Engineer: The target is the ATP-dependent Clp protease adapter protein ClpS from Candidatus Nitrosoglobus terrae: MGWLMGKLYPDEGNKDIFAIGVAKPKIKPPSMYKVVMLNDDYTPMEFVVKILQTFFAMNLEQATRIMWQVHIEGQGICGVFTYEIAETKMAQVNEYSVNNQHPLKCILEKA

The starting nanobody, numbered sequentially along its chain, is: QVQLQESGGGLVQPGGSLRLSCAASGTIISEKFMGWYRQAPGKERELVASIFPDGEKLYAESVEGRFTISRDNVKNTLYLQMNSLKPEDTAMYYCRDIFGPSWGQGTQVTVSS

This is the structural model for those sequences.
């Protein structure tokens, strides 16, 4: 209750109006998500490179560098996308890996 | 000290072939992720072919089916066989341990009629 604690400025013009019939939502930038690839001890390194080229449009050097980062650091960022695209990329990698009998997987992290 | 010396470049007509060589010392190429890079005028260097320690080979899409990387572990030498050459293959070519700091001096390949 502000009626005990201090000044209230009645802003009835803003409050009533007009928010009702004319409030337009502000467009906020979409939240972005990282697709993060996780290391494992069984997936061949060349398979990782092929995944990165195929699903993340990396050239051979970019894909090789990310593959090595995953190997050495335990994980690597494959890209940053809106949630819907990031989820699709993650699902594509995980499904392709299962279909090729590899445990390689990606997860999402909010950027 | 790692030293890499490329050779085998030259002038060739479109559709022609060249074989590049890279003599290495100070490193054992069969234990490294070795690659061939190229740099065309005004462009950044790009990795076009790689061979992994286990012998797996990977290529940039622009050269797949035309270029073949290989190595001779006795001679400690890396090769790039380039077939069906196109003018856009014109560049300085370098061999390299992909994760190492060393670059050779390169060998020029020019594809022109």
């Amino acid at each position: 209750m502000g009626w005990l604690m201090g000044k209230l400025y009645p802003d009835e013009g803003n409050k009533d109006i007009f928010a009702i019939g004319v409030a337009k939502p502000k467009i906020k930038p979409p939240s972005m998500y990282k697709v993060v690839m996780l290391n494992d001890d069984y997936t061949p390194m060349e398979f990782v490179v092929k995944i990165l080229q195929t699903f993340f449009a990396m050239n051979l050097e970019q894909a090789t560098r990310i593959m090595w980062q995953v190997h050495i650091e335990g994980q690597g960022i494959c890209g940053v996308f809106t949630y819907e695209i990031a989820e699709t990329k993650m699902a594509q990698v995980n499904e392709y890996s299962v279909n090729n009998q590899h445990p390689l997987k990606c997860i999402l992290e909010k950027a | 000290q790692v030293q890499l010396q490329e050779s085998g470049g030259g002038l060739v007509q479109p559709g022609g072939s060249l074989r590049l060589s890279c003599a290495a010392s100070g490193t054992i190429i069969s234990e490294k992720f070795m690659g061939w890079y190229r740099q065309a005028p005004g462009k950044e260097r790009e990795l076009v072919a790689s061979i992994f320690p286990d012998g797996e080979k990977l290529y940039a899409e622009s050269v797949e089916g035309r270029f073949t990387i290989s190595r001779d572990n006795v001679k400690n030498t890396l090769y790039l066989q380039m077939n069906s050459l196109k003018p856009e293959d014109t560049a300085m070519y370098y061999c390299r341990d992909i994760f190492g700091p060393s670059w050779g001096q390169g060998t020029q390949v020019t594809v022109s009629s």

Analyst: All structures and binding effects here are computed, not measured.

Engineer: What is the expected affinity change for the nanobody mutant I29V+F52L+I98L?

Analyst: A large predicted decrease, with no reliable binding pose. In the starting design, our reference, F52 in CDR2 rests against target M45, E46 and M67, while I98 only grazes the target and I29 makes no lasting contact. Losing the ring is a plausible cause, but the three mutations cannot be separated.

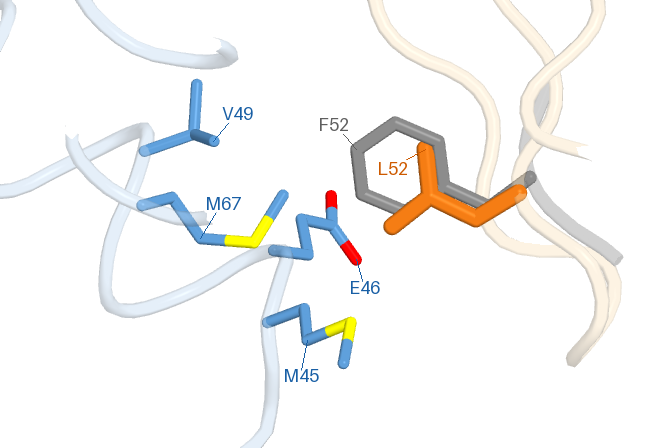
F52L beside target M45, E46, V49 and M67, with the old side chain gray, the new one orange and target residues blue. The close-ups each come from a single predicted structure, whose polar contacts are dashed; the description keeps to bonds found in a majority of the models.

Engineer: Give me a call on F52N: keep, cut, or indifferent?

Analyst: Cut; predicted binding worsens sharply, and no dependable pose emerges. A small polar amide is probably a poor partner for the two target methionines that phenylalanine covers.

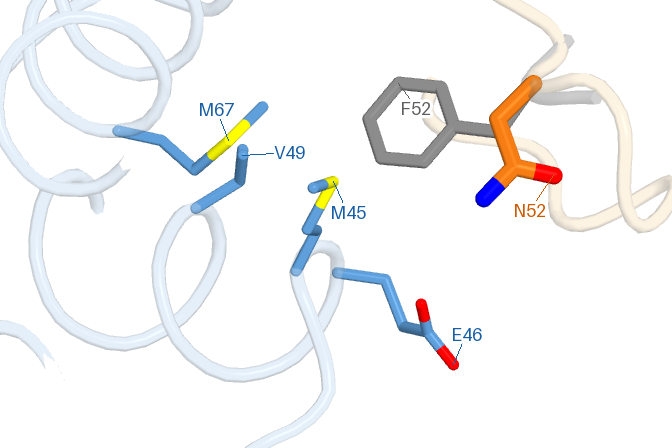
F52N beside target M45, E46, V49 and M67.

Engineer: How does F33W+L58F+Y59V affect recognition of the target?

Analyst: Modelled recognition suffers badly, and the pose becomes uncertain. F33 in CDR1 lies against target M45 and W68, L58 in CDR2 against target E46, V49, K50 and L60, and Y59 is peripheral. Enlarging two contact residues may crowd the interface, though no single mutation can be blamed.

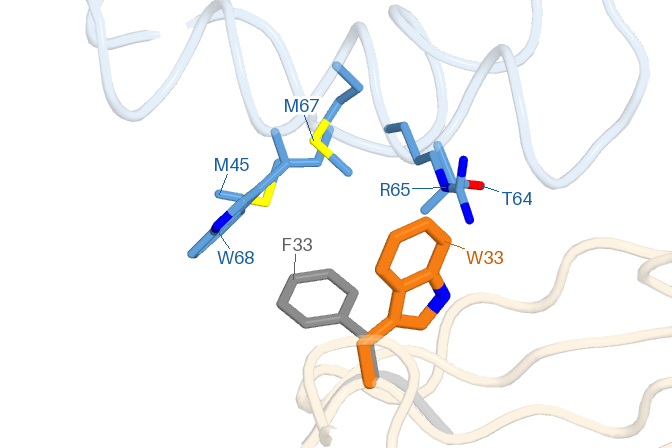
F33W beside target M45, T64, R65, M67 and W68.

Engineer: If the reference acquires F99L, which way does binding move?

Analyst: Far downward, in the prediction, with no trustworthy pose. F99 in CDR3 lies across target T64, R65 and W68. A flat aromatic ring suits arginine and tryptophan neighbours, and leucine presumably cannot replace it.

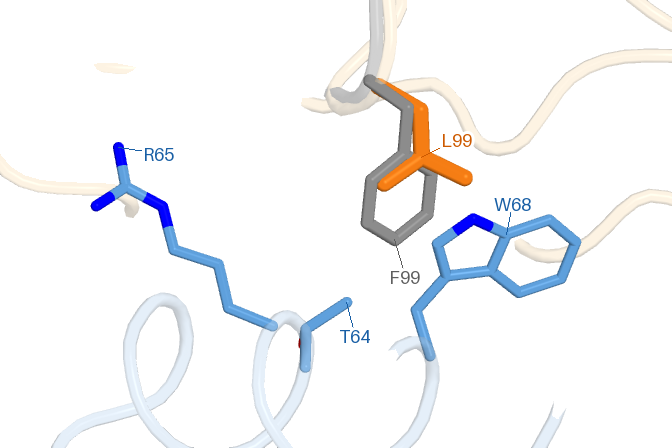
F99L beside target T64, R65 and W68.

Engineer: Quick check on S50I+F52N+F99V: gain, loss, or wash?

Analyst: A heavy predicted loss, again without a settled pose. S50 only brushes target L60, but the other mutations remove two contact rings. F52N is already damaging alone, so this says little about the other two.

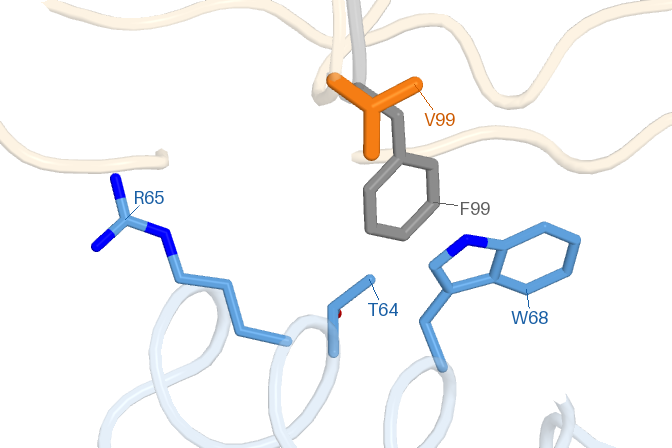
F99V beside target T64, R65 and W68.

Engineer: What affinity change is expected for F52Y?

Analyst: A large computed decrease, with no convincing pose. The ring stays and only a hydroxyl is added, which suggests that the spot by target M45 and M67 has no room or no hydrogen-bond partner for it.

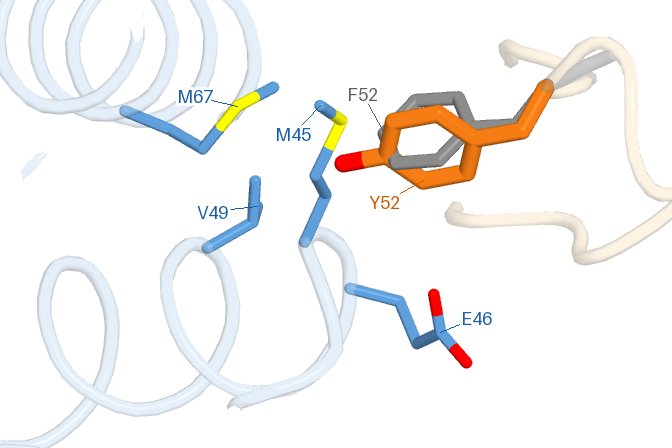
F52Y beside target M45, E46, V49 and M67.

Engineer: Keep, cut, or indifferent on L58H?

Analyst: Cut; modelled binding is much worse and the pose is unresolved. Leucine meets target V49 and L60, along with E46 and K50. Histidine is probably too polar or the wrong shape for that partly greasy patch.

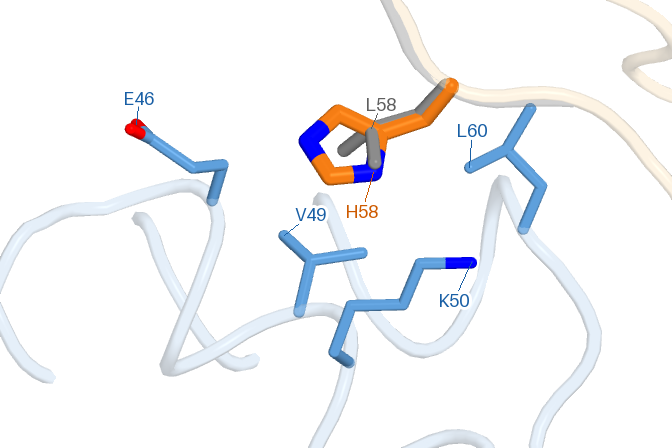
L58H beside target E46, V49, K50 and L60.

Engineer: What does F33A do to recognition?

Analyst: Predicted recognition improves, and this mutant becomes the reference. Alanine gives up target M45 and only skims W68, but the pose shifts. Binder L47 and F52 now reach target T64, and F52 also meets W68. Binder F52 and E56 come off target E46, and binder D54 no longer sits near that like charge. The bulky F33 may have been obstructing a better fit.

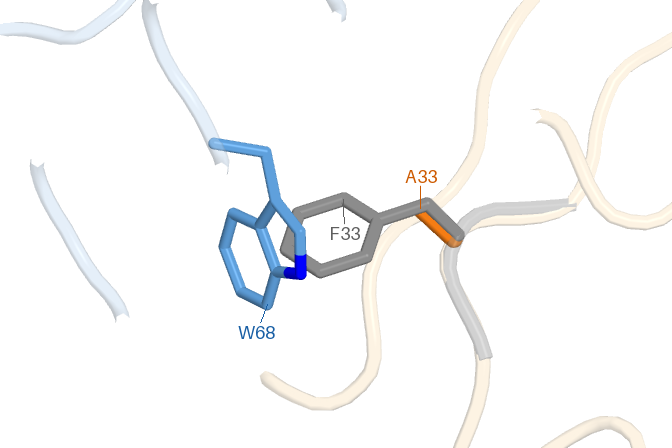
F33A beside target W68.

Engineer: Suppose the reference takes on F52M+P53L+F99G. Where does binding go?

Analyst: Steeply downward, as modelled, with no reliable pose. In the reference, F52 touches target M45, T64, M67 and W68, P53 leans on W68, and F99 covers R65 and W68. Glycine removes that last side chain altogether, but each mutation's share is unknown.

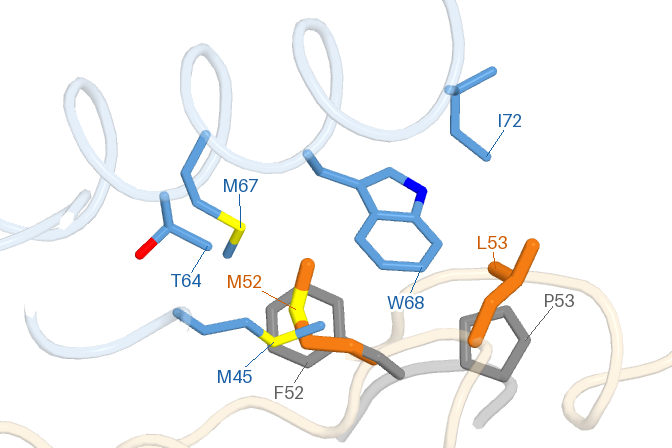
F52M and P53L beside target M45, T64, M67, W68 and I72.

Engineer: Gain, loss, or wash for R96H?

Analyst: A large predicted loss, leaving the pose in doubt. R96 in CDR3 forms a salt bridge with target E61, despite lying near the positive target R65. Histidine is shorter and mostly neutral, so it probably cannot maintain the bridge.

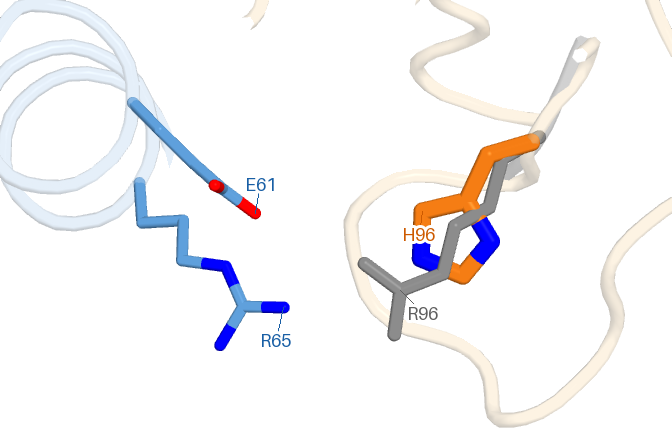
R96H beside target E61 and R65.

Engineer: How is affinity expected to change with E56S?

Analyst: A predicted increase, so this is the new reference. Both residues touch target M45, and the contacts don't explain the gain. Shedding a negative charge in the neighbourhood of target E46 may help.

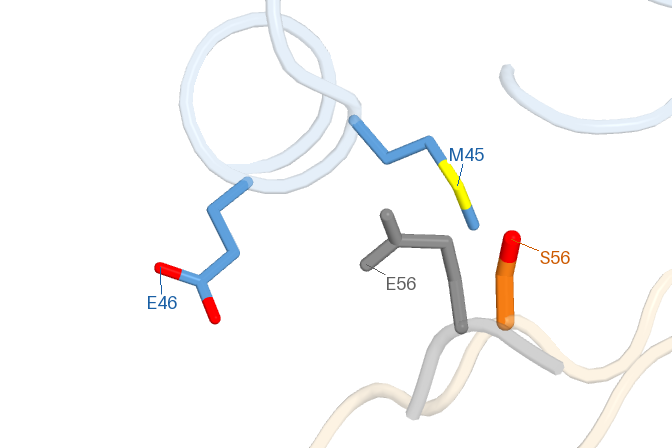
E56S beside target M45 and E46.

Engineer: What is your call on A33L+F52M+I98L?

Analyst: Keep; computed binding improves, and all three join the reference. L33 fits against target T64 and W68, where alanine hardly reached. M52 retains target M45, M67 and W68 but releases T64. L98 touches target T64 and R65, though isoleucine's backbone hydrogen bond to R65 goes.

Elsewhere, binder L47 loses target T64, L58 loses M45, and F99 loses W68. The nonpolar side chains seem to share this helical surface more effectively, but the credit belongs to the set.

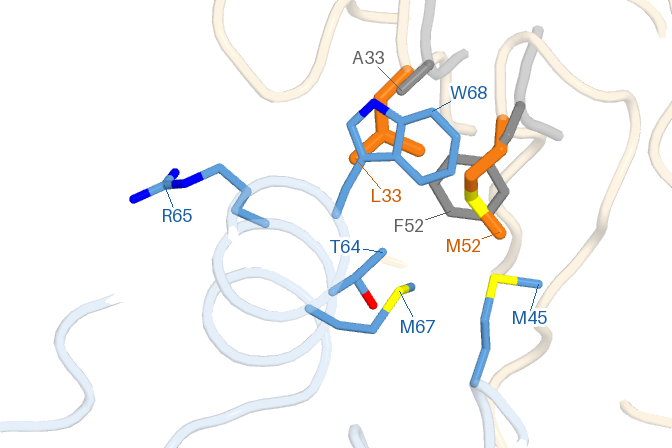
F52M and A33L beside target M45, T64, R65, M67 and W68.

Engineer: How well does the S50T+S56N+L98N mutant recognise the target?

Analyst: Far less well, by prediction. T50 grazes target T64 just as serine does, while N56 loosens the contact with target M45. N98 makes a backbone hydrogen bond to target R65 but gives up leucine's packing on T64 and R65. Thinner packing is a likely cause, though no mutation is isolated.

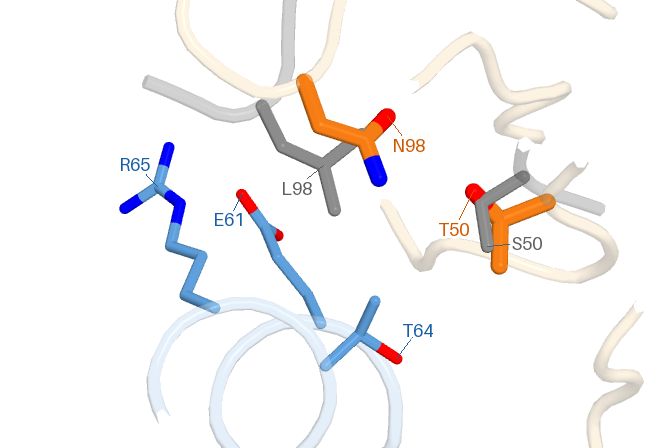
L98N and S50T beside target E61, T64 and R65.

Engineer: With L33N in the reference, which direction does binding take?

Analyst: Sharply downward in the model, with no credible pose. Leucine sits against target T64 and W68. Since the smaller alanine works in an earlier reference, burying a polar amide is a likelier problem than lost bulk.

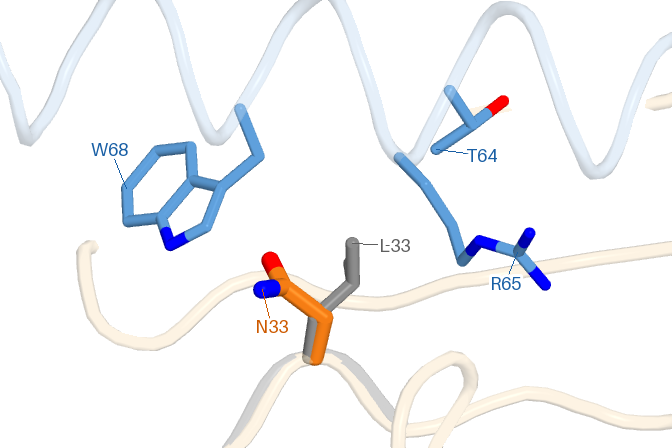
L33N beside target T64, R65 and W68.

Engineer: Is S50G a gain, a loss, or a wash?

Analyst: A big predicted loss, although serine only brushes target T64. With glycine, binder L58 picks up target V49 and T64, but S56 leaves M45 and L98 leaves R65. Binder R96 loses its salt bridge to target E61 and sits near the like-charged R65. Serine may support its neighbours' positions, which flexible glycine would do poorly.

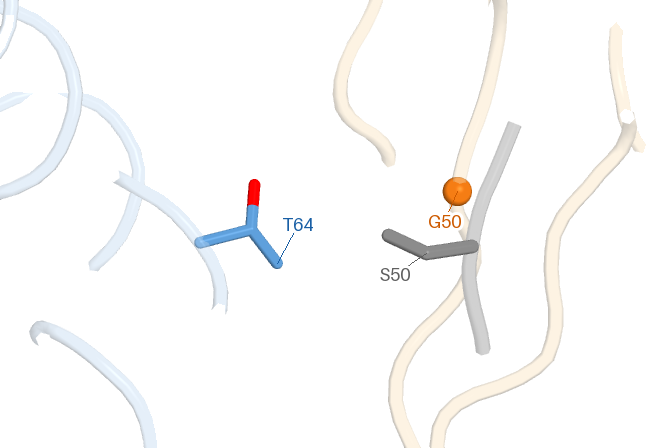
S50G beside target T64.

Engineer: What should I expect for affinity with L98E?

Analyst: A large predicted decrease. Glutamate gains a salt bridge and a backbone hydrogen bond with target R65, and binder L58 and F99 add contacts. However, it loses leucine's packing on target T64 and R65 and puts a negative charge near target E61. Those costs apparently outweigh the new bonds.

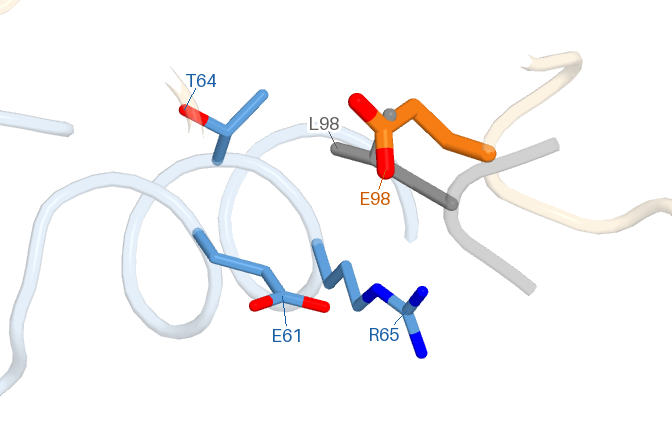
L98E beside target E61, T64 and R65.

Engineer: Would you keep D54S, cut it, or shrug?

Analyst: Cut; predicted binding worsens, though less severely than with L98E. Aspartate rests on target W68, whereas serine holds no lasting contact. Binder L98 gains a backbone hydrogen bond to target R65, seemingly too little to compensate.

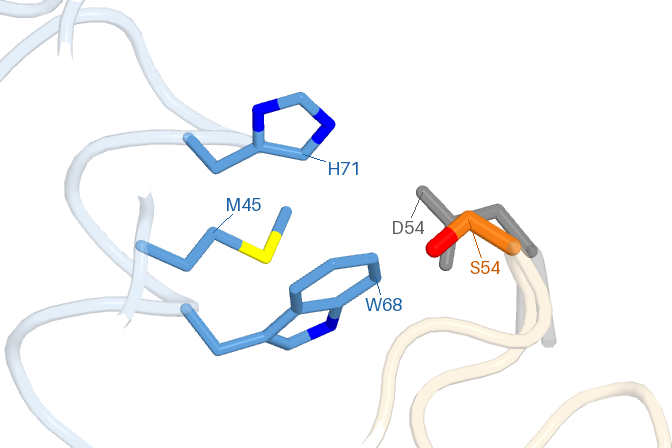
D54S beside target M45, W68 and H71.

Engineer: And the effect of P53L on recognition?

Analyst: Modelled recognition suffers greatly, and no firm pose is found. Proline sits against target W68 and probably shapes the CDR2 loop as well. This mutation could by itself account for the result with F52M+P53L+F99G.

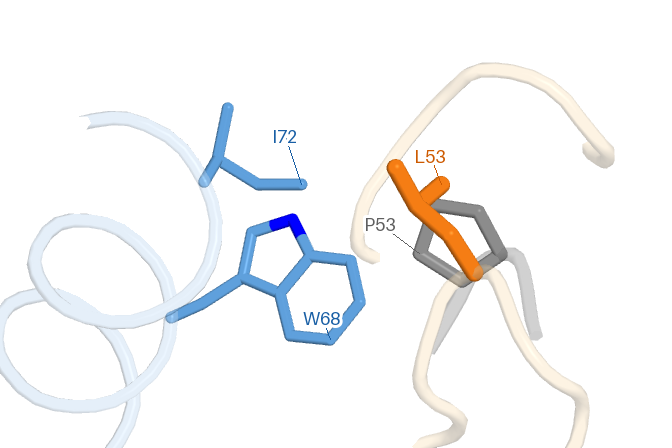
P53L beside target W68 and I72.

Engineer: Which design comes out best overall?

Analyst: The one carrying F33L+F52M+E56S+I98L relative to the start. It has a confidently modelled interface and is predicted to bind far better: QVQLQESGGGLVQPGGSLRLSCAASGTIISEKLMGWYRQAPGKERELVASIMPDGSKLYAESVEGRFTISRDNVKNTLYLQMNSLKPEDTAMYYCRDLFGPSWGQGTQVTVSS

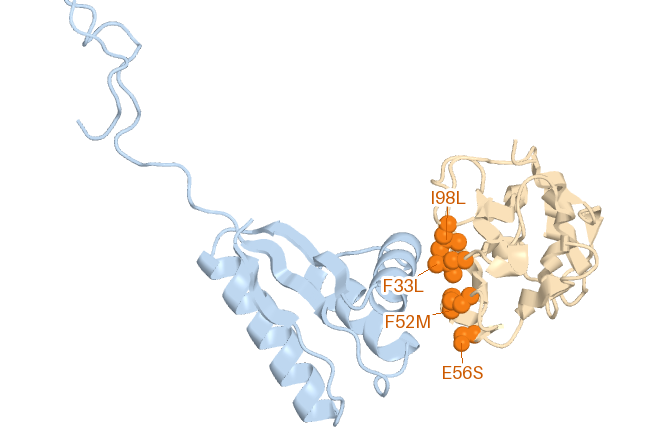
The whole final complex, with the target pale blue, the binder pale orange and side chains that differ from the start as orange spheres.

Engineer: What does this target want from a binder?

Analyst: The predictions favor well-fitted nonpolar cover over target M45, T64, M67, W68 and the stalk of R65. Binder L33, M52 and L98 supply it as a group, with proline at 53 and aspartate at 54 against target W68, and phenylalanine at 99 against R65.

Target E61 is the polar anchor, taking a salt bridge from binder R96 and a hydrogen bond from framework Y37, with binder L47 against target L60 and E61. On the binder, serine is favored at 50 and 56, and leucine at 58, beside target E46.

The predictions argue against a bulky ring at binder position 33, polar replacements at 33, 52, 58 or 98, and trimming the side chains at 50, 54, 96 or 99. They also discourage negative charge near target E61, even when it buys a salt bridge.